# Nanobody substitutions against a Myxococcia response regulator receiver protein

Target, a response regulator receiver protein from Myxococcia: MKSHRVLIVEDDLEIRESLLEILEDQGYEAVGAENGLEALDRLRGPGPQPCLIFLDLMMPRMDGRAFRQEQLRTPELASIPVVVISAFRDLTPIAQEMKAVGLLEKPFQLQEFVSITRRHCPEVTASH

Starting nanobody (each chain is numbered sequentially): QVQLQESGGGLVQAGGSLRLSCAKSGRTYGLTRTGWFRQAPGKEREFVAAILLVFGDTNYADSVKGRFTILRDKGMNTAYLQMNSLEPEDTAVYYCAARRRILGTSSSIIFWGQGTQVTVSS

The two are predicted to dock like this:
Amino acid sequence: MKSHRVLIVEDDLEIRESLLEILEDQGYEAVGAENGLEALDRLRGPGPQPCLIFLDLMMPRMDGRAFRQEQLRTPELASIPVVVISAFRDLTPIAQEMKAVGLLEKPFQLQEFVSITRRHCPEVTASH
Amino acid sequence: QVQLQESGGGLVQAGGSLRLSCAKSGRTYGLTRTGWFRQAPGKEREFVAAILLVFGDTNYADSVKGRFTILRDKGMNTAYLQMNSLEPEDTAVYYCAARRRILGTSSSIIFWGQGTQVTVSS
């Protein structure tokens, strides 16, 4: 069963915190990780599985490709959808290789981020 | 801690313009939003404008749309409020505000400046 938890995997603190704040404004439970290892720790920890993962490819320790490969090998985690975030120009081959359900090229608009979240996650009532 | 210092207030005639500045110092790393609020005598503090520091998206109160513009510099340590076509109803103390999430929680801290007086004479 899908939860209203969304995981943001992004090494830039200001980008990560801004995305988490936006998700919380929309009523989602927002969880951050600064790299793929921390993302795996979050996924293996307590609480419901995320309805969606946003995954930045440009991470220094465990890159997004390595994280996704490990996720796909792990039966409990493999079905969680992933949207790829990247500053690279042509993302289509990378998104297909990673079996992503969507793609956000930096810089992206706030509305794009909110829309793709709502498409893959349960409806929520906006927080106040 | 984050410290906010407003400047640029003063007395101006109706129809005139002012630019307010908000200098941010201290631990400014991790702020997500900067904005402006105002409080007229006998009224509650009200939202004026805000800017998302990473995305650059802006929001304005309906009463100031088209007349006020929130801006930031490249370093994101100074925010501005350009106020054009000022009306006597814009008379208020203007406060700069900045927002940071508390790491590991869904809570936020809002930092406030001391305020700067704007008086619009008819």
């Amino acid at each position: 069963m899908k939860s209203h938890r969304v995981l943001i995997v992004e090494d830039d603190l200001e980008i990560r915190e801004s995305l988490l704040e936006i998700l919380e404004d929309q009523g989602y439970e927002a969880v951050g990780a600064e790299n793929g290892l921390e993302a795996l720790d979050r996924l293996r920890g307590p609480g419901p599985q995320p309805c969606l993962i946003f995954l930045d490819l440009m991470m220094p320790r465990m890159d997004g490709r390595a994280f996704r490969q490990e996720q796909l090998r792990t039966p409990e985690l493999a079905s969680i959808p992933v949207v790829v975030i990247s500053a690279f120009r042509d993302l289509t081959p990378i998104a297909q290789e990673m079996k992503a359900v969507g793609l956000l090229e930096k810089p992206f608009q706030l509305q794009e981020f909110v829309s793709i979240t709502r498409r893959h996650c349960p409806e929520v009532t906006a927080s106040h | 801690q984050v410290q906010l210092q407003e400047s640029g207030g003063g007395l101006v005639q109706a129809g005139g313009s002012l630019r307010l500045s908000c200098a941010k110092s201290g631990r400014t790393y991790g702020l997500t939003r900067t904005g402006w609020f105002r409080q007229a005598p006998g009224k509650e503090r009200e939202f004026v404008a805000a800017i998302l520091l990473v995305f650059g998206d802006t929001n304005y109160a309906d009463s100031v749309k088209g007349r006020f513009t929130i801006l930031r510099d490249k370093g994101m340590n100074t925010a501005y409020l350009q106020m054009n076509s000022l009306e006597p109803e814009d008379t208020a103390v203007y406060y700069c505000a900045a927002r940071r999430r508390i790491l590991g929680t869904s809570s936020s801290i809002i930092f406030w400046g001391q305020g700067t007086q704007v008086t619009v004479s008819s």

Every structure and every effect on binding described here is computed by a predictive model rather than measured.

## Variant 1: Arg33→Lys/Val54→Thr

The nanobody's Arg33, in CDR1, forms salt bridges with target Glu21 and Asp25, and its Val54, in CDR2, rests against target Glu14, Ile15 and Ser18. What happens with lysine and threonine in their places?

Prediction: Predicted affinity is lower, so the starting nanobody remains the working design. The variant cannot be placed reliably on the target. Lysine's shorter reach or threonine's polarity could be responsible.

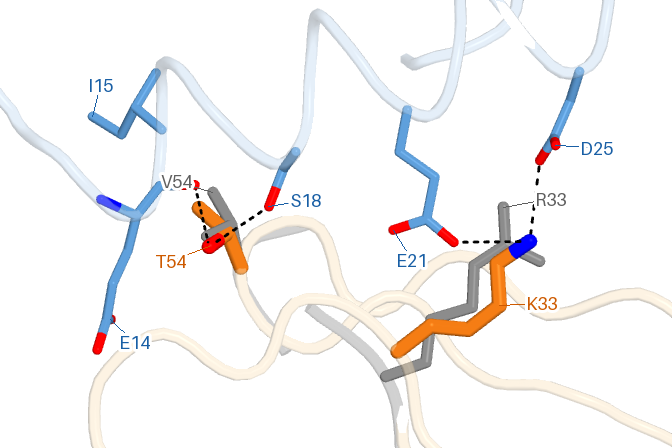
Val54→Thr and Arg33→Lys, with old side chains gray, new ones orange, and target Glu14, Ile15, Ser18, Glu21 and Asp25 blue. Here and below, any dashes link polar atoms that lie close in one sampled model; the text follows the consensus of the predictions, so the two can differ.

## Variant 2: Thr32→Ser/Phe55→Tyr

Thr32 in CDR1 contacts target Glu17 and hydrogen-bonds to Glu21. Phe55 in CDR2 lies against target Leu19, Ile22 and Phe108. How does removing a methyl from one and adding a hydroxyl to the other fare?

Prediction: The pair is predicted to impair binding and is dropped. No dependable complex emerges. A hydroxyl may suit that hydrophobic patch poorly, though the lost methyl could also matter.

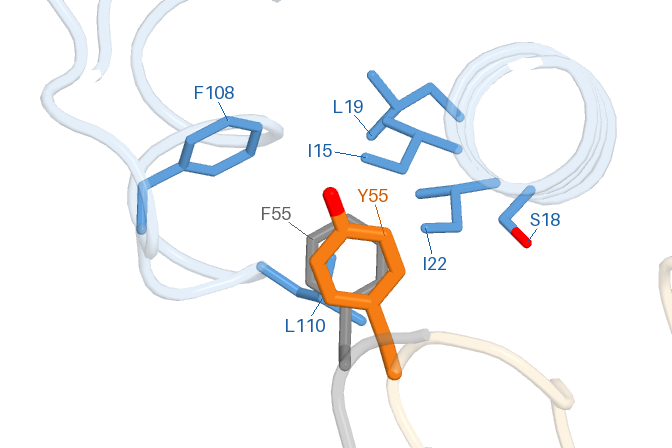
Phe55→Tyr beside target Leu19, Ile22, Phe108 and Leu110.

## Variant 3: Asp57→Asn/Arg101→Lys

Asp57 in CDR2 grazes target Leu110. Arg101 in CDR3 forms salt bridges with target Glu17 and Glu24 while lying along Leu20 and Glu21. What do these conservative substitutions do?

Prediction: This variant is a poorer predicted binder, with an uncertain position on the target, and is set aside. Lysine keeps the charge but may not span the glutamates as arginine's broad guanidinium group does.

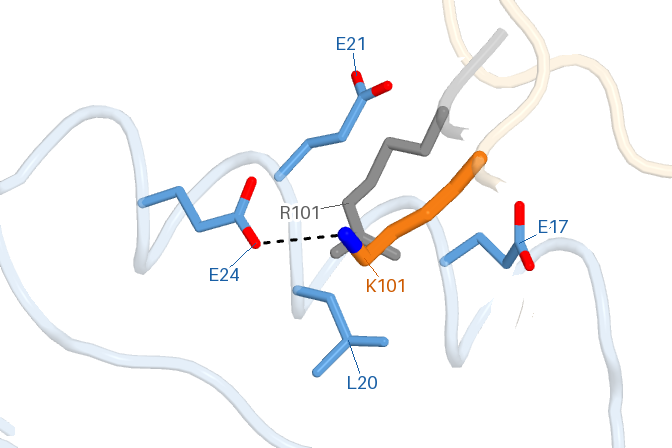
Arg101→Lys with target Glu17, Leu20, Glu21 and Glu24.

## Variant 4: Asp57→Tyr/Arg99→Asn

Asp57 has only marginal contact with target Leu110, whereas Arg99 in CDR3 forms a salt bridge with target Glu21. What follows when both lose their charge?

Prediction: Predicted affinity is essentially unchanged, and the working design stays as it is. Tyr57 settles against target Leu110, and Asn99 hydrogen-bonds to Glu21. Nearby contacts shift too, with nanobody Leu52 reaching target Ile22. Added packing may offset the lost salt bridge, or neither substitution may matter much.

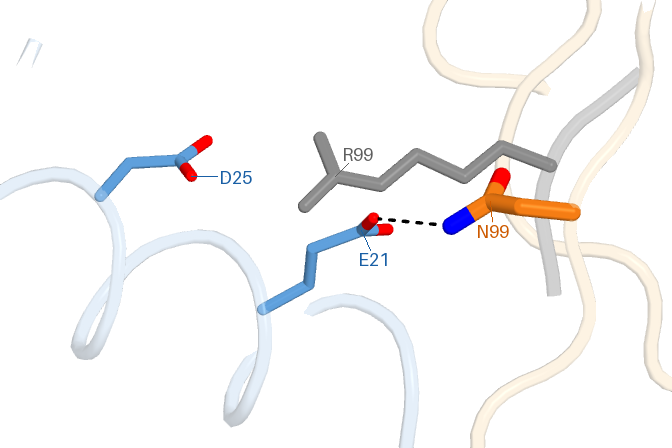
Arg99→Asn near target Glu21 and Asp25.

## Variant 5: Arg99→Tyr/Ser108→Asp

In CDR3, Arg99 pairs with target Glu21, which Ser108 only brushes. How do an aromatic ring and a carboxylate fare here?

Prediction: The combination is computed to be strongly unfavorable and is discarded. There is no trustworthy structure to inspect, but removing a positive charge and adding a negative one near target Glu21 and Asp25 plausibly causes repulsion.

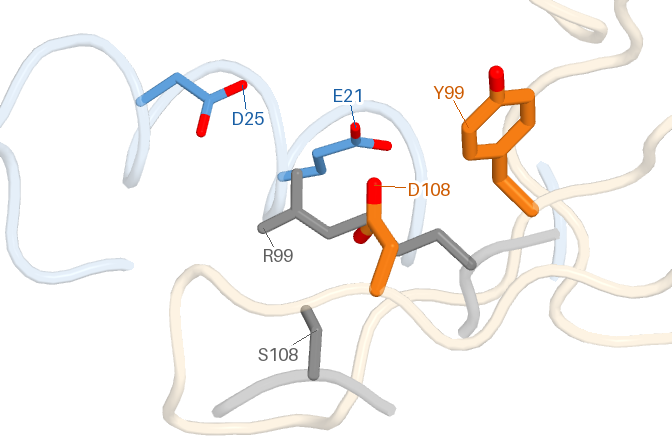
Arg99→Tyr and Ser108→Asp with target Glu21 and Asp25.

## Variant 6: Gly30→Arg/Arg101→Ser

Gly30 in CDR1 skims target Leu13 and Glu14, while Arg101 bridges target Glu17 and Glu24. What results from adding an arginine to one loop and removing one from another?

Prediction: Predicted affinity is much lower, and neither substitution is kept. The binding geometry is unresolved. Serine probably cannot replace the salt bridges of Arg101, and replacing glycine may also strain CDR1.

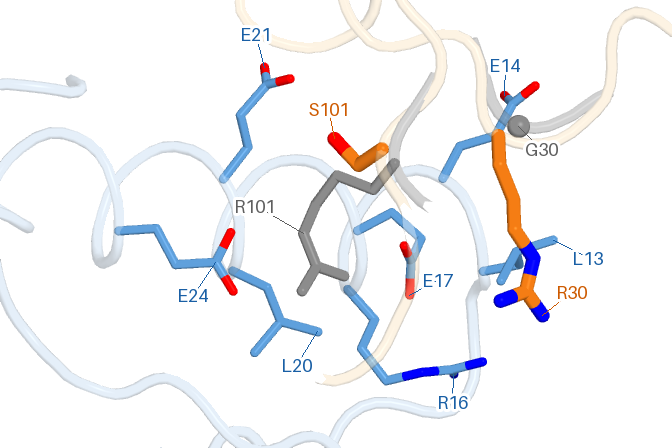
Arg101→Ser and Gly30→Arg overlaid on the working design's pose, with target Leu13, Glu14, Glu17 and Glu24.

## Variant 7: Tyr29→Phe/Ser108→Arg

Tyr29 in CDR1 leans on target Leu13, and the nanobody's Ser108 just reaches target Glu21. What do phenylalanine and arginine bring?

Prediction: The pair is predicted to improve binding, and both enter the working design. Arg108 forms salt bridges with target Glu21, Glu24 and Asp25, while Phe29 has only light contact with Leu13 and Glu14. Charge pairing with this acidic helix is the likely reason, although the two substitutions are not tested separately.

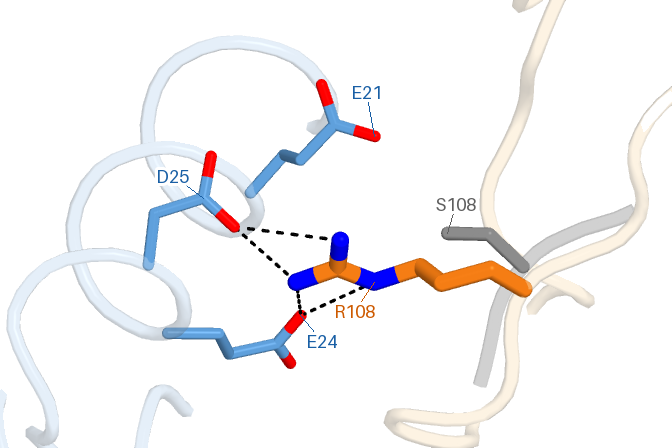
Ser108→Arg with target Glu21, Glu24 and Asp25.

## Variant 8: Phe55→Leu/Arg99→Lys

The nanobody's Phe55 now contacts target Leu19, Ile22, Phe108, Gln109 and Leu110, and Arg99 retains its salt bridge to Glu21. What is the effect of smaller side chains with similar chemistry?

Prediction: The variant is far inferior by the score and is dropped. It has no reliable placement, so reduced hydrophobic contact and altered salt-bridge geometry both remain possible causes.

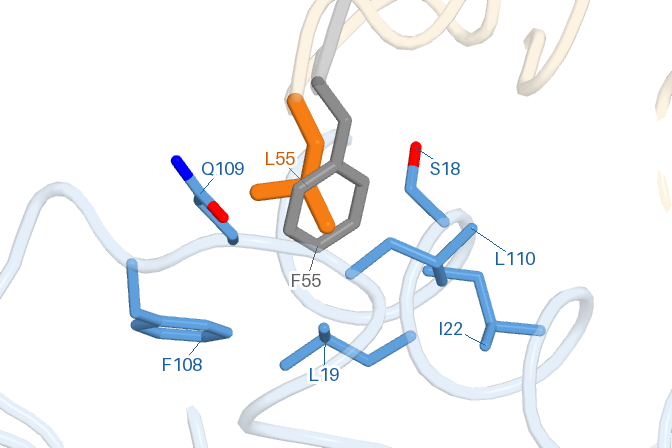
Phe55→Leu among target Leu19, Ile22, Phe108, Gln109 and Leu110.

## Variant 9: Arg33→Lys/Arg99→Lys

The nanobody's Arg33 pairs with target Glu21 and Asp25, and its Arg99 shares Glu21. How does lysine perform at both positions?

Prediction: A much poorer predicted binder results, leaving the working design unchanged. The modelled complex is too uncertain to interpret. Since charge is preserved, arginine's reach or hydrogen-bonding geometry probably matters at one or both positions.

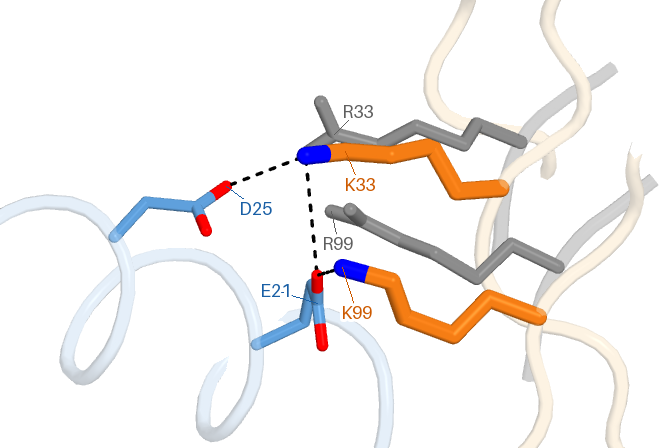
Arg33→Lys and Arg99→Lys with target Glu21 and Asp25.

## Variant 10: Gly30→Pro/Arg101→Ile

The nanobody's Gly30 lightly touches target Glu14, and its Arg101 lies across Leu20 and Glu21 to pair with Glu17 and Glu24. What happens with a rigid proline and a hydrophobic isoleucine?

Prediction: These substitutions are predicted to impair binding severely and are not kept. No clear binding mode appears. Every variant replacing Arg101 falls behind, which suggests that its salt bridges matter, although each carries a second substitution and proline could distort CDR1.

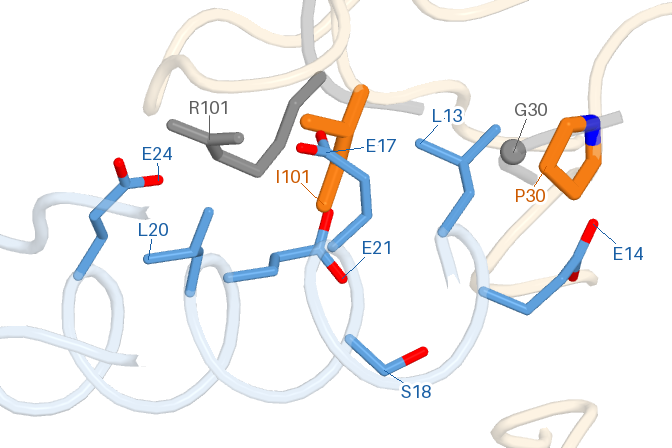
Arg101→Ile and Gly30→Pro overlaid on the working design's pose, with target Glu14, Glu17, Leu20, Glu21 and Glu24.

## Variant 11: Val54→Ala/Arg108→Thr

The nanobody's Val54 sits against target Glu14, Ile15 and Ser18, while its Arg108 engages Glu21, Glu24 and Asp25. What does shortening both do?

Prediction: The change is computed to be unfavorable, so the working design stands. Ala54 still meets target Glu14 and Ile15, but Thr108 scarcely reaches Glu21, and nanobody Phe55 loses its packing against Ile22 and Gln109. Losing the Arg108 salt bridges is probably the main cost.

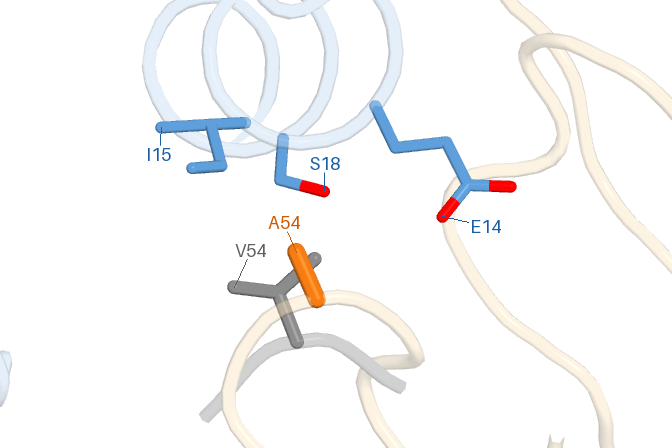
Val54→Ala beside target Glu14, Ile15 and Ser18.

## Variant 12: Val54→Gly/Phe55→Leu

In CDR2, Val54 contacts target Glu14, Ile15 and Ser18, and Phe55 covers the patch around target Leu19, Ile22 and Phe108. What happens when these neighbors shrink together?

Prediction: Predicted affinity is higher, and both substitutions join the working design. The Gly54 backbone hydrogen-bonds to target Ser18, and Leu55 contacts Leu19, Phe108 and Leu110. Nanobody Leu52 gains contact with target Ser18 and Ile22, and Leu53 with Glu14.

Glycine may let the loop settle closer to the helix. The same Phe55→Leu accompanies a large predicted loss in variant 8, so the partner substitution evidently matters.

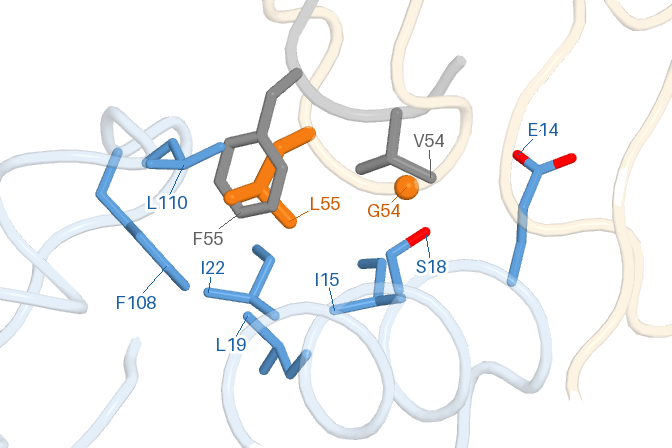
Phe55→Leu and Val54→Gly with target Glu14, Ser18, Leu19, Ile22, Phe108 and Leu110.

## Variant 13: Leu52→Ile/Leu55→Ile

In CDR2, Leu52 touches target Ser18 and Ile22, and Leu55 touches target Leu19, Phe108 and Leu110. What comes of moving the branch point in each side chain?

Prediction: This variant is superior by the score and becomes the working design. Ile52 lies against target Ile22 and Leu110, and Ile55 against Phe108 and Leu110. The β-branched shapes may fit the patch better, but the contacts alone do not explain the gain.

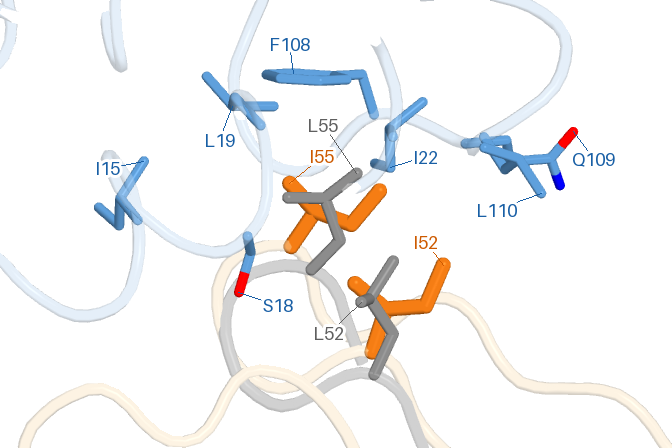
Leu55→Ile and Leu52→Ile with target Ser18, Leu19, Ile22, Phe108 and Leu110.

## Variant 14: Gly54→Gln/Arg108→Asn

The nanobody's Gly54 hydrogen-bonds through its backbone to target Ser18. Its Arg108 pairs with target Glu21, Glu24 and Asp25 and also bonds to the Glu21 backbone. How do neutral amides compare?

Prediction: Predicted affinity is far lower, and the variant is discarded. Its orientation on the target is uncertain. Asparagine cannot form salt bridges, and glutamine may crowd the place where CDR2 meets the helix.

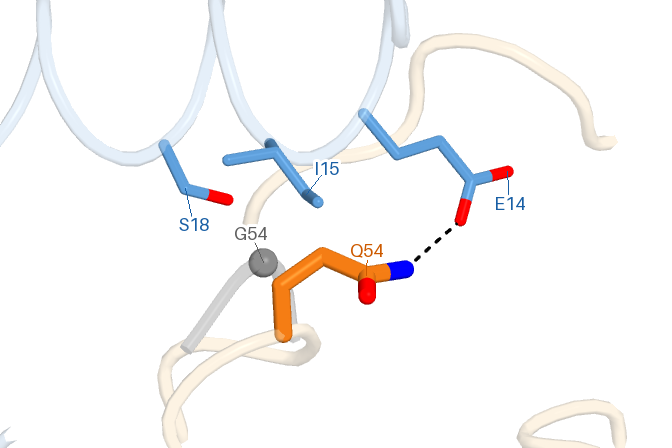
Gly54→Gln near target Glu14, Ile15 and Ser18.

## Variant 15: Gly54→Ser/Thr105→Leu

Gly54 meets target Ser18 through its backbone, and Thr105 in CDR3 sits at the fringe of target Glu24. What do serine and leucine do here?

Prediction: The pair is computed to be highly unfavorable and is not adopted. Ser54 contacts target Glu14 and Ile15 and hydrogen-bonds to Ser18, while Leu105 stays peripheral. Nanobody framework residue Lys74 loses its salt bridge to target Glu14. A side chain at position 54 may shift the loop, though these contacts do not readily account for so large a drop.

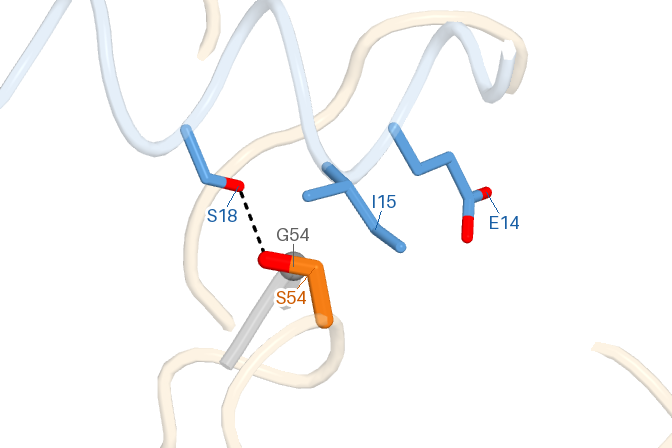
Gly54→Ser beside target Glu14, Ile15 and Ser18.

## The final design: Tyr29→Phe/Leu52→Ile/Val54→Gly/Phe55→Ile/Ser108→Arg

The best design overall is variant 13, a far better predicted binder than the starting nanobody, with a confidently modelled interface.

Final sequence: QVQLQESGGGLVQAGGSLRLSCAKSGRTFGLTRTGWFRQAPGKEREFVAAIILGIGDTNYADSVKGRFTILRDKGMNTAYLQMNSLEPEDTAVYYCAARRRILGTSSRIIFWGQGTQVTVSS

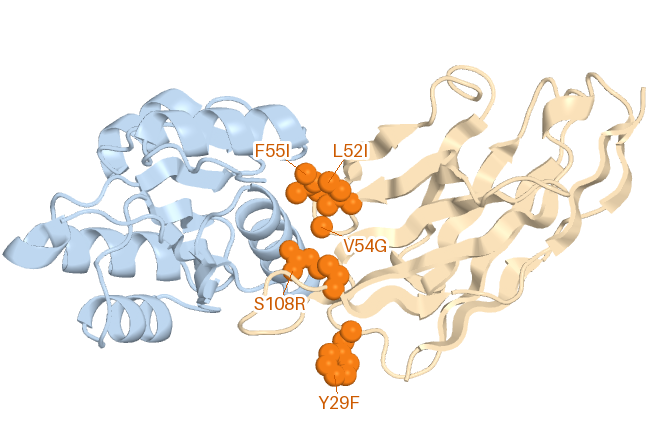
The whole final complex, with the target pale blue, the nanobody pale orange, and side chains that differ from the start as orange spheres.

## What this target wants from a binder

The predictions favor arginines facing the acidic helix that carries target Glu17, Glu21, Glu24 and Asp25. Nanobody Arg33, Arg99, Arg101 and Arg108 supply the salt bridges, supported by a hydrogen bond from Thr32. Framework Arg72 and Lys74 extend the charge pairing to target Glu14, with Lys74 also reaching Asp12.

At the hydrophobic patch of target Ile22, Phe108 and Leu110, they favor isoleucines at nanobody positions 52 and 55, together with a glycine at 54 whose backbone meets target Ser18.

They disfavor variants that put lysine at nanobody positions 33 or 99, replace Arg101, put an acidic or short neutral residue at 108, or replace the glycines at 30 and 54. Arg99 looks more negotiable, since asparagine there is tolerated alongside Tyr57. All substitutions come in pairs, so each single-position preference remains an inference.